Scientist: A phenylalanine in a loop stands out at this site on a calcium-binding protein from Microvirga. Here are the sequences.

Target: MPYNYILRDAFGGRIDSNTDVIYGKESNQTNGGKDVIKGLGGNDTIYANSGNDIIDAGTGDDLINSGFGDDIFYFGQNSGYDTIKDFGHSTGNRDKIVVDGIYNGYFKSLFTGEVVLKFDHNRDGSTDAWVLLSGVGESEWLSAGNVIVTNPSASEFVLAKAELAKWDQANASFFGV

Starting minibinder, 75 residues: GRRRIEELLRKFQETEDDELAERYLRMLIEEMGRFREDALRTGEGLQDKMRFFERKLAEMHQAMEAFEKRLKAKQ

A model of the two together, with the target as the first chain:
Amino acid sequence: MPYNYILRDAFGGRIDSNTDVIYGKESNQTNGGKDVIKGLGGNDTIYANSGNDIIDAGTGDDLINSGFGDDIFYFGQNSGYDTIKDFGHSTGNRDKIVVDGIYNGYFKSLFTGEVVLKFDHNRDGSTDAWVLLSGVGESEWLSAGNVIVTNPSASEFVLAKAELAKWDQANASFFGV
Amino acid sequence: GRRRIEELLRKFQETEDDELAERYLRMLIEEMGRFREDALRTGEGLQDKMRFFERKLAEMHQAMEAFEKRLKAKQ
Repeated sequence: MPYNYILRDAFGGRIDSNTDVIYGKESNQTNGGKDVIKGLGGNDTIYANSGNDIIDAGTGDDLINSGFGDDIFYFGQNSGYDTIKDFGHSTGNRDKIVVDGIYNGYFKSLFTGEVVLKFDHNRDGSTDAWVLLSGVGESEWLSAGNVIVTNPSASEFVLAKAELAKWDQANASFFGV
Repeated sequence: GRRRIEELLRKFQETEDDELAERYLRMLIEEMGRFREDALRTGEGLQDKMRFFERKLAEMHQAMEAFEKRLKAKQ
């Protein structure tokens, strides 16, 4: 089943470098709600909804509400400080985090105990991006296993890159490039 | 507020006296806690305030790692 390439924000405007609110489709909609979503720049809010989605929030400090389904969250250069809500839903979701860079471990928020992941995308030995897993404590994180994908040959990495490239192609065609 | 958080973070990062730096860290943690609690209670500008808070949480933790390395180097 193909993916929906979500090219417009909640107001019908082109997704751009400004702050956007973006909705994916539900699993009872086109293509089983399988969405590819890019926020590009800005501090975006993304509601992927149900379905197995591929989400690249882009640059800026983004808020991602993943919804149900086995989702792939892609984090690349300049991804900033992002928050994922609903990561690894209790219904047996097998969400994956694809990192184009180095995974530098995690820390626990001193205020909530929630896990904050650390990434080094430019590989200079310093953390340059963060992801808060809202609602996920250390014991849940340590029990999860095989969530982080950094190997470019791994199936989730290959899939994410391929579908994100198709998003770019769809976006270019849609807006007359 | 935001200005106090930024000031305390800067002081924590810049202070060479370990005991004073630790005091600034404790003050920073308390101020961030109040900021978060107030933002959640009032709900006004919540997303913007939480983005600020979370950015400062990452910066504070990074500074804490540097401070811990500094303390270890003295052992």

How do they meet?

Colleague: That phenylalanine is the target's F111, surrounded by side chains from the binder's second and third helices. The third also crosses the target's strands, passing Y81 and W130. All structures here are computed, and each verdict on binding is a prediction drawn from a modelled interface, with nothing measured.

Scientist: Each round mutates the reference, the best binder so far. What does R55→A do, in the third helix?

Colleague: It brings a large predicted loss. Arginine forms a salt bridge with the target's D61, which alanine cannot replace, and the variant has no reliable placement.

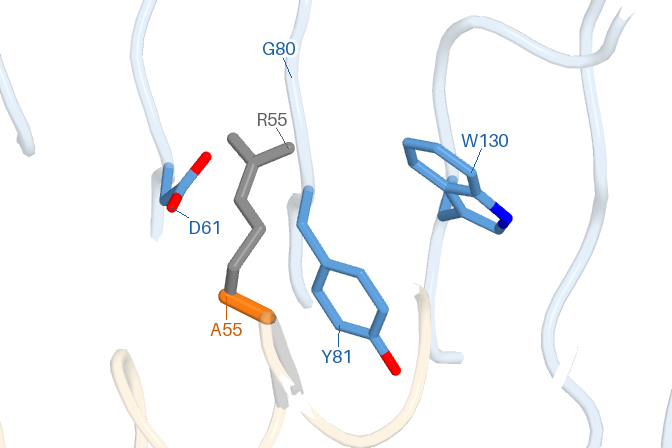
R55→A overlaid on the earlier pose near D61, Y81 and W130, with the old side chain gray, the new one orange and target residues blue. Dashes in these pictures mark polar contacts in a single prediction; a bond that most other predictions lack is treated as absent in the text.

Scientist: And G33→V, in the second helix?

Colleague: It comes out behind in the prediction. Glycine only grazes the target's F111, and with valine the pose becomes uncertain. A branched side chain may not fit there.

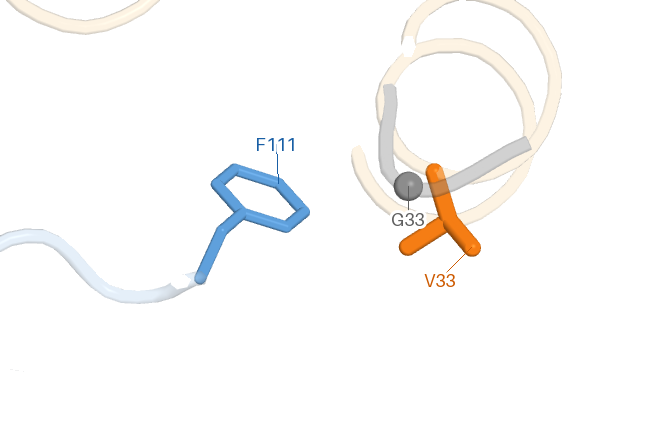
G33→V beside the target's F111.

Scientist: What about E54→H, in the third helix?

Colleague: The modelled interface improves greatly, and this becomes the reference. Histidine keeps glutamate's hydrogen bond to the target's T83 and its packing on L132, but leaves Y81. The contacts don't explain the gain, though shedding negative charge might help against an acidic target.

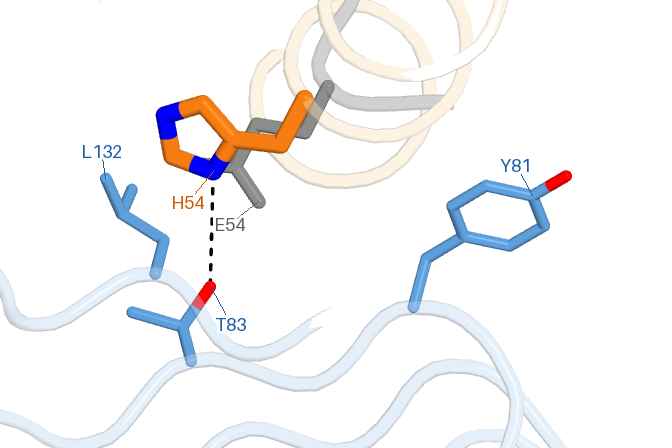
E54→H with the target's Y81, T83 and L132.

Scientist: How do G33→S, R55→N and M60→I fare together?

Colleague: They are predicted to weaken binding sharply. No dependable pose emerges. The arginine that pairs with the target's D61 is gone, and both other positions border its F111, so the blame cannot be assigned.

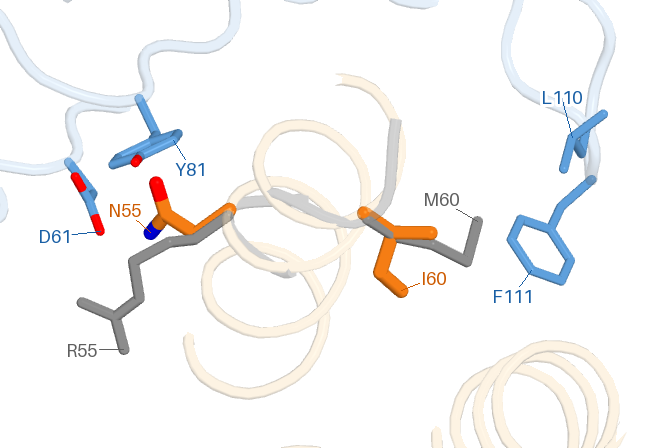
R55→N and M60→I overlaid on the earlier pose near the target's D61, Y81, L110 and F111.

Scientist: What happens with M32→L, in the second helix?

Colleague: The modelled interface deteriorates badly. Leucine packs on the target's F111 as methionine does, but the binder's M60 loses that ring and its R55 loses Y81. Its H54 trades the T83 hydrogen bond for contact with Y81. Perhaps branching nudges the whole binder.

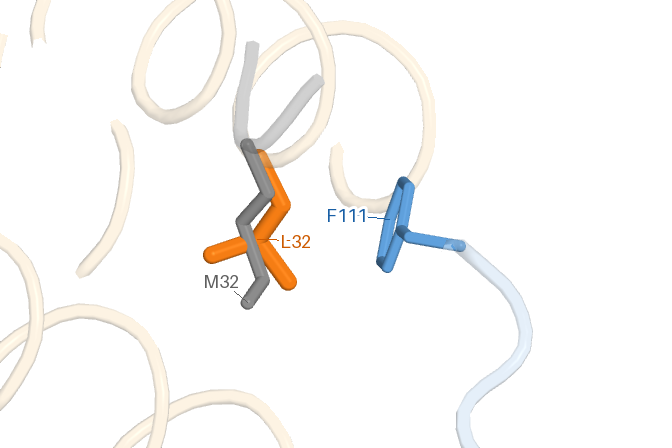
M32→L against the target's F111.

Scientist: And R51→K with R55→Q and A58→E, all in the third helix?

Colleague: That round falls far behind in the prediction, with no trustworthy pose. In the reference, R51 hydrogen-bonds to the target's T45 and the backbone of D44 and D61, R55 pairs with D61, and A58 nestles against Y81 and W130. Any of these replacements could be responsible.

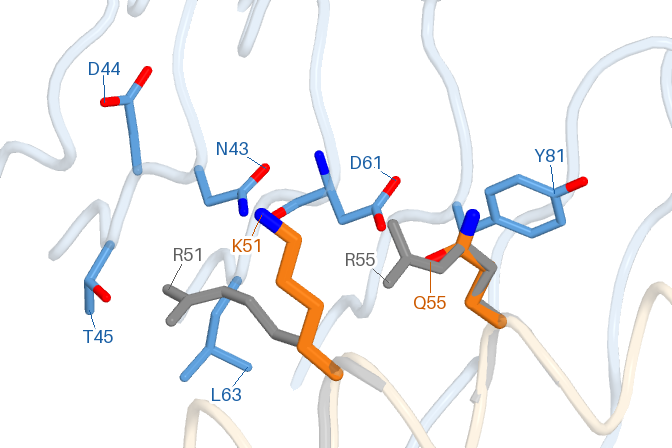
R51→K and R55→Q overlaid on the earlier pose near the target's N43, D44, T45, D61, L63 and Y81.

Scientist: What does E65→D do, further along that helix?

Colleague: It is expected to reduce affinity substantially. The salt bridge to the target's K118 survives, but the binder's H54 shifts from T83 to Y81, and its Q62 leaves W130. The shorter acid may pull the helix out of position to reach its partner.

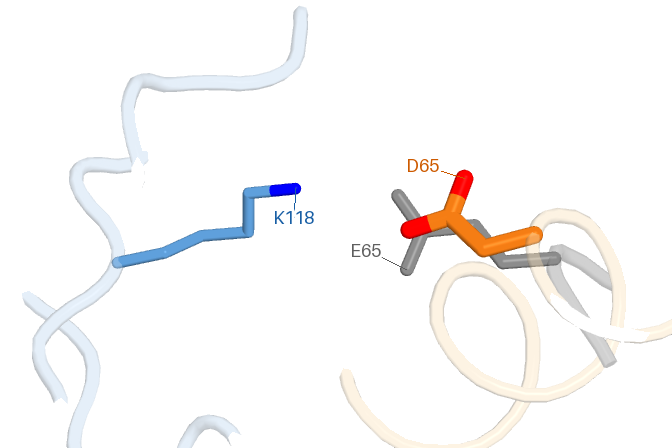
E65→D with the target's K118.

Scientist: And R55→F, A58→F and E65→D combined?

Colleague: A large predicted loss, without a settled pose. Aspartate is already unfavorable alone. Phenylalanine at 55 cannot hydrogen-bond to the target's D61, and at 58 it may crowd Y81 and W130.

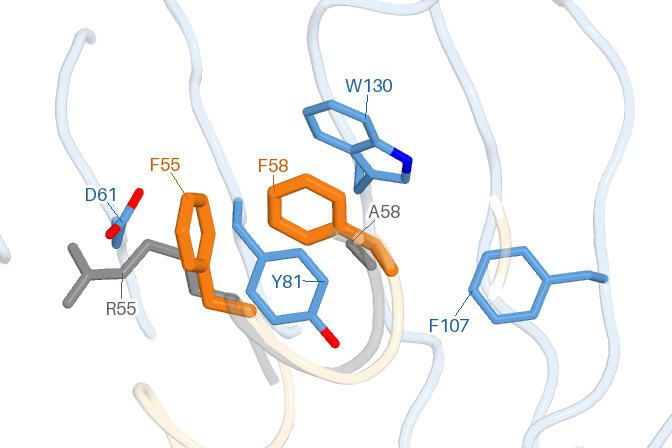
A58→F and R55→F near the target's D61, Y81, F107 and W130.

Scientist: How about R36→E, in the second helix?

Colleague: It is predicted to weaken binding severely. Arginine merely brushes the target's F111 and T112, yet the variant cannot be placed with confidence. Such light contact explains little; the charge reversal may matter.

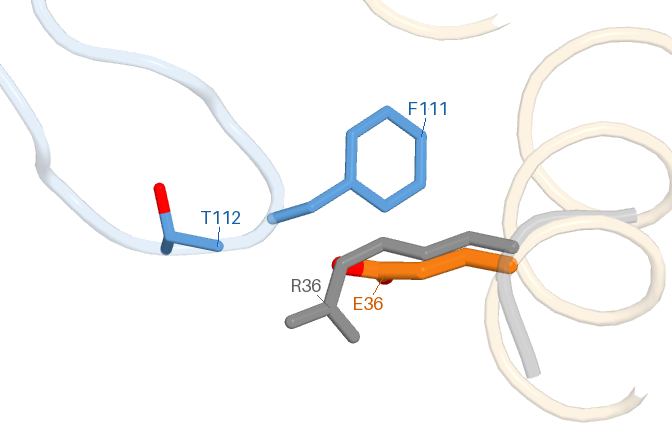
R36→E near the target's F111 and T112.

Scientist: What comes of E22→R, M32→L and H54→N?

Colleague: Together they come out ahead in the prediction, and all enter the reference. Position 22 has no lasting target contact either way, L32 still packs on the target's F111, and N54 keeps the T83 hydrogen bond while releasing L132. Since M32→L is unfavorable alone, context evidently matters, but no single mutation can take credit.

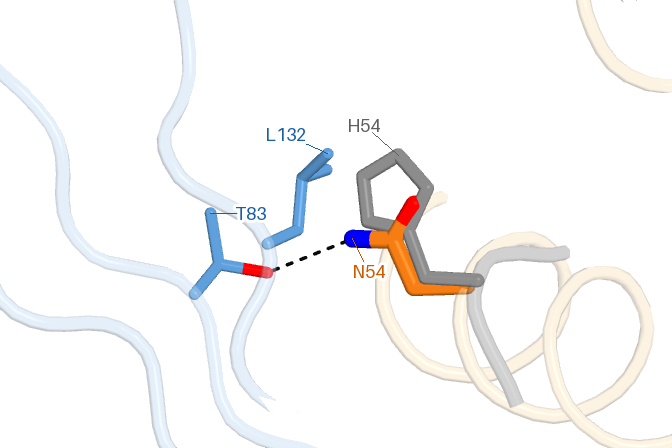
H54→N with the target's T83 and L132.

Scientist: And Q47→N, R55→Y and E59→W, in the third helix?

Colleague: Predicted binding is about unchanged, so the reference stays. N47 gives up glutamine's hydrogen bonds to the target's T45 and Y47. Y55 replaces the salt bridge with hydrogen bonds to the target's D61 and Y81 backbone, and packs on Y81 and W130. Position 59 moves from Y81 to W130. Tyrosine's reach and hydroxyl may let it stand in for arginine, though gains and losses could be cancelling.

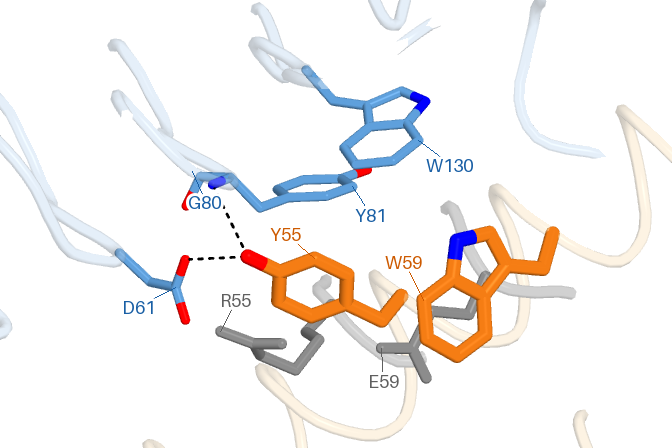
R55→Y and E59→W with the target's D61, G80, Y81 and W130.

Scientist: What about H61→Q, in the same helix?

Colleague: The modelled interface holds level, and the mutation is not kept. Glutamine still lies against the target's F107 but loses L110, while the binder's L57 gains F107. A ring seems unnecessary here.

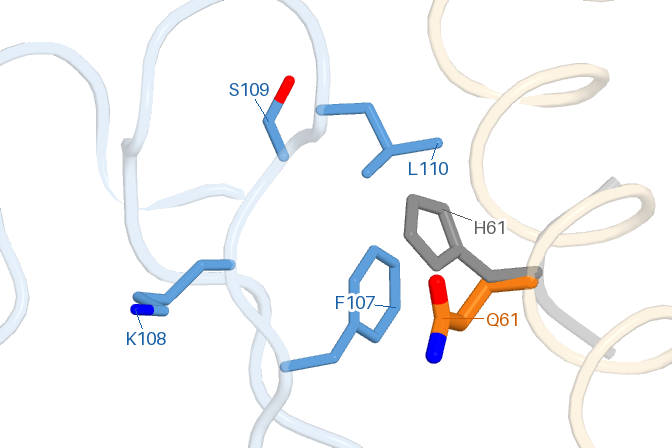
H61→Q near the target's F107, K108, S109 and L110.

Scientist: And I29→L, in the second helix?

Colleague: That is expected to reduce affinity. Isoleucine covers the target's L110 and F111, whereas leucine keeps only F111. The binder's M60 also slips off F111, and its R51 off L63. Shape seems to matter beyond hydrophobicity.

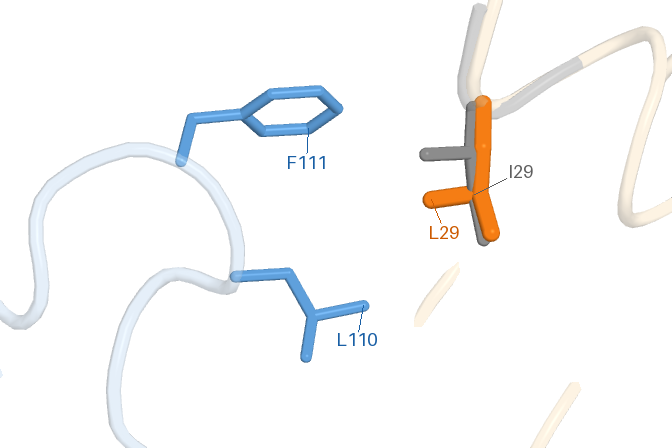
I29→L with the target's L110 and F111.

Scientist: What does L57→E do, in the third helix?

Colleague: It gives a large predicted gain and becomes the reference. Glutamate retains leucine's packing on the target's S109 and F111, adds F107, and hydrogen-bonds to S109 and the L110 backbone. Its carboxylate probably satisfies polar groups that leucine can only cover, outweighing hydrogen bonds lost by the binder's Q47 and R51.

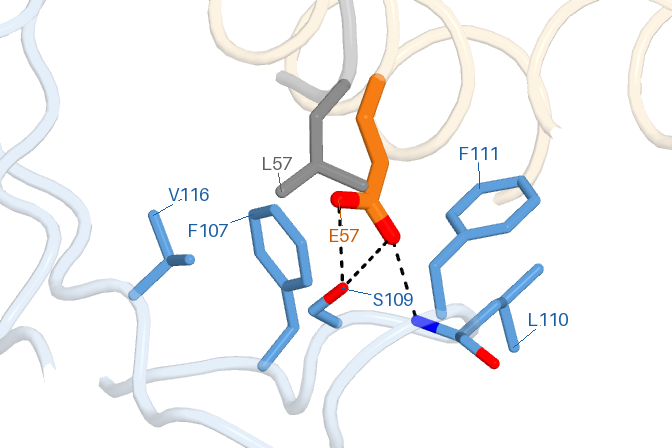
L57→E among the target's F107, S109, L110, F111 and V116.

Scientist: How do I29→L, R36→E and A58→S fare?

Colleague: They come out far behind in the prediction. L29 only skims the target's L110 and F111, E36 stays peripheral, and S58 keeps alanine's contacts with Y81 and W130. The first two mutations are each unfavorable alone, so serine's effect is unknown.

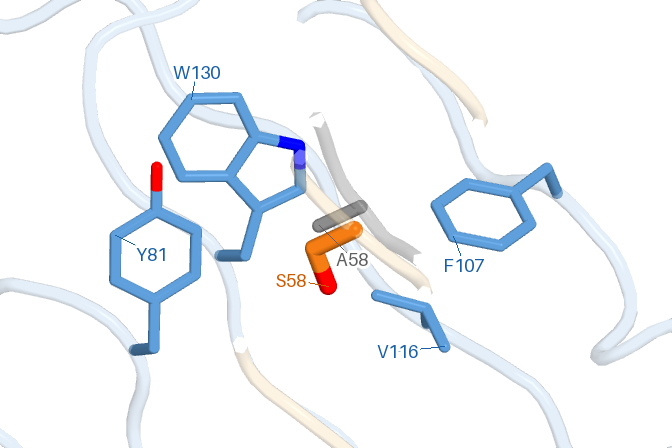
A58→S near the target's Y81, F107, V116 and W130.

Scientist: And Q47→L, in the third helix?

Colleague: There is no clear predicted change, so glutamine stays. Leucine loses the hydrogen bond to the target's T45 and hardly reaches T45 or L63, while the binder's R55 gains contact with Y81. That bond appears dispensable.

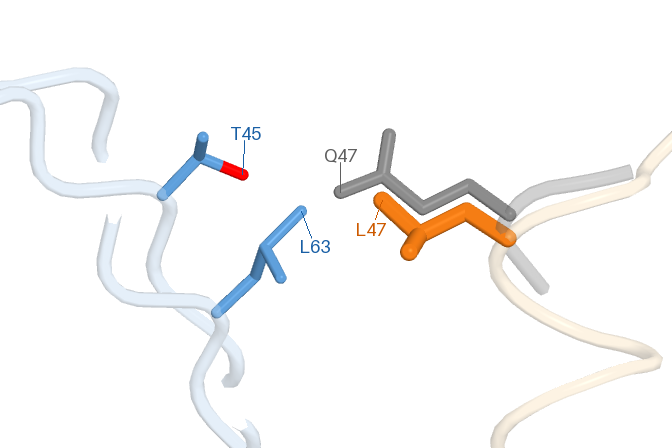
Q47→L near the target's T45 and L63.

Scientist: Which design is best overall?

Colleague: The one carrying E22→R, M32→L, E54→N by way of histidine, and L57→E. It is far ahead of the start in the prediction, with a confidently modelled interface.

Final sequence: GRRRIEELLRKFQETEDDELARRYLRMLIEELGRFREDALRTGEGLQDKMRFFNRKEAEMHQAMEAFEKRLKAKQ

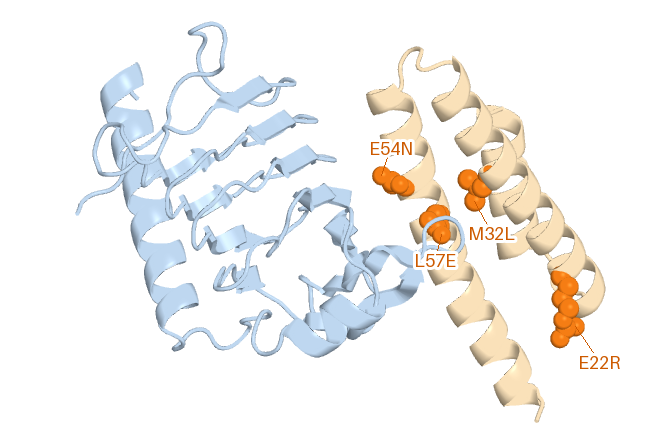
The final complex, with the target pale blue, the binder pale orange and side chains that differ from the start as orange spheres.

Scientist: So what does this target want from a binder?

Colleague: The predictions favor hydrophobic packing around the target's F111, from the binder's I29, L32 and F53, with E57 hydrogen-bonding to that same loop. They favor a long hydrogen-bond donor at binder position 55 facing the target's D61, arginine or possibly tyrosine, and glutamate at 65 reaching K118. Histidine at 54 is preferred to glutamate, with asparagine workable in combination.

The best model also keeps the binder's R51 at the target's D61 backbone and its small A58 against Y81 and W130, though neither is tested alone. Binder positions 47 and 61 look tolerant. The predictions argue against alanine at 55, valine at 33, leucine at 29, glutamate at 36 and aspartate at 65, and against M32→L without its accompanying mutations.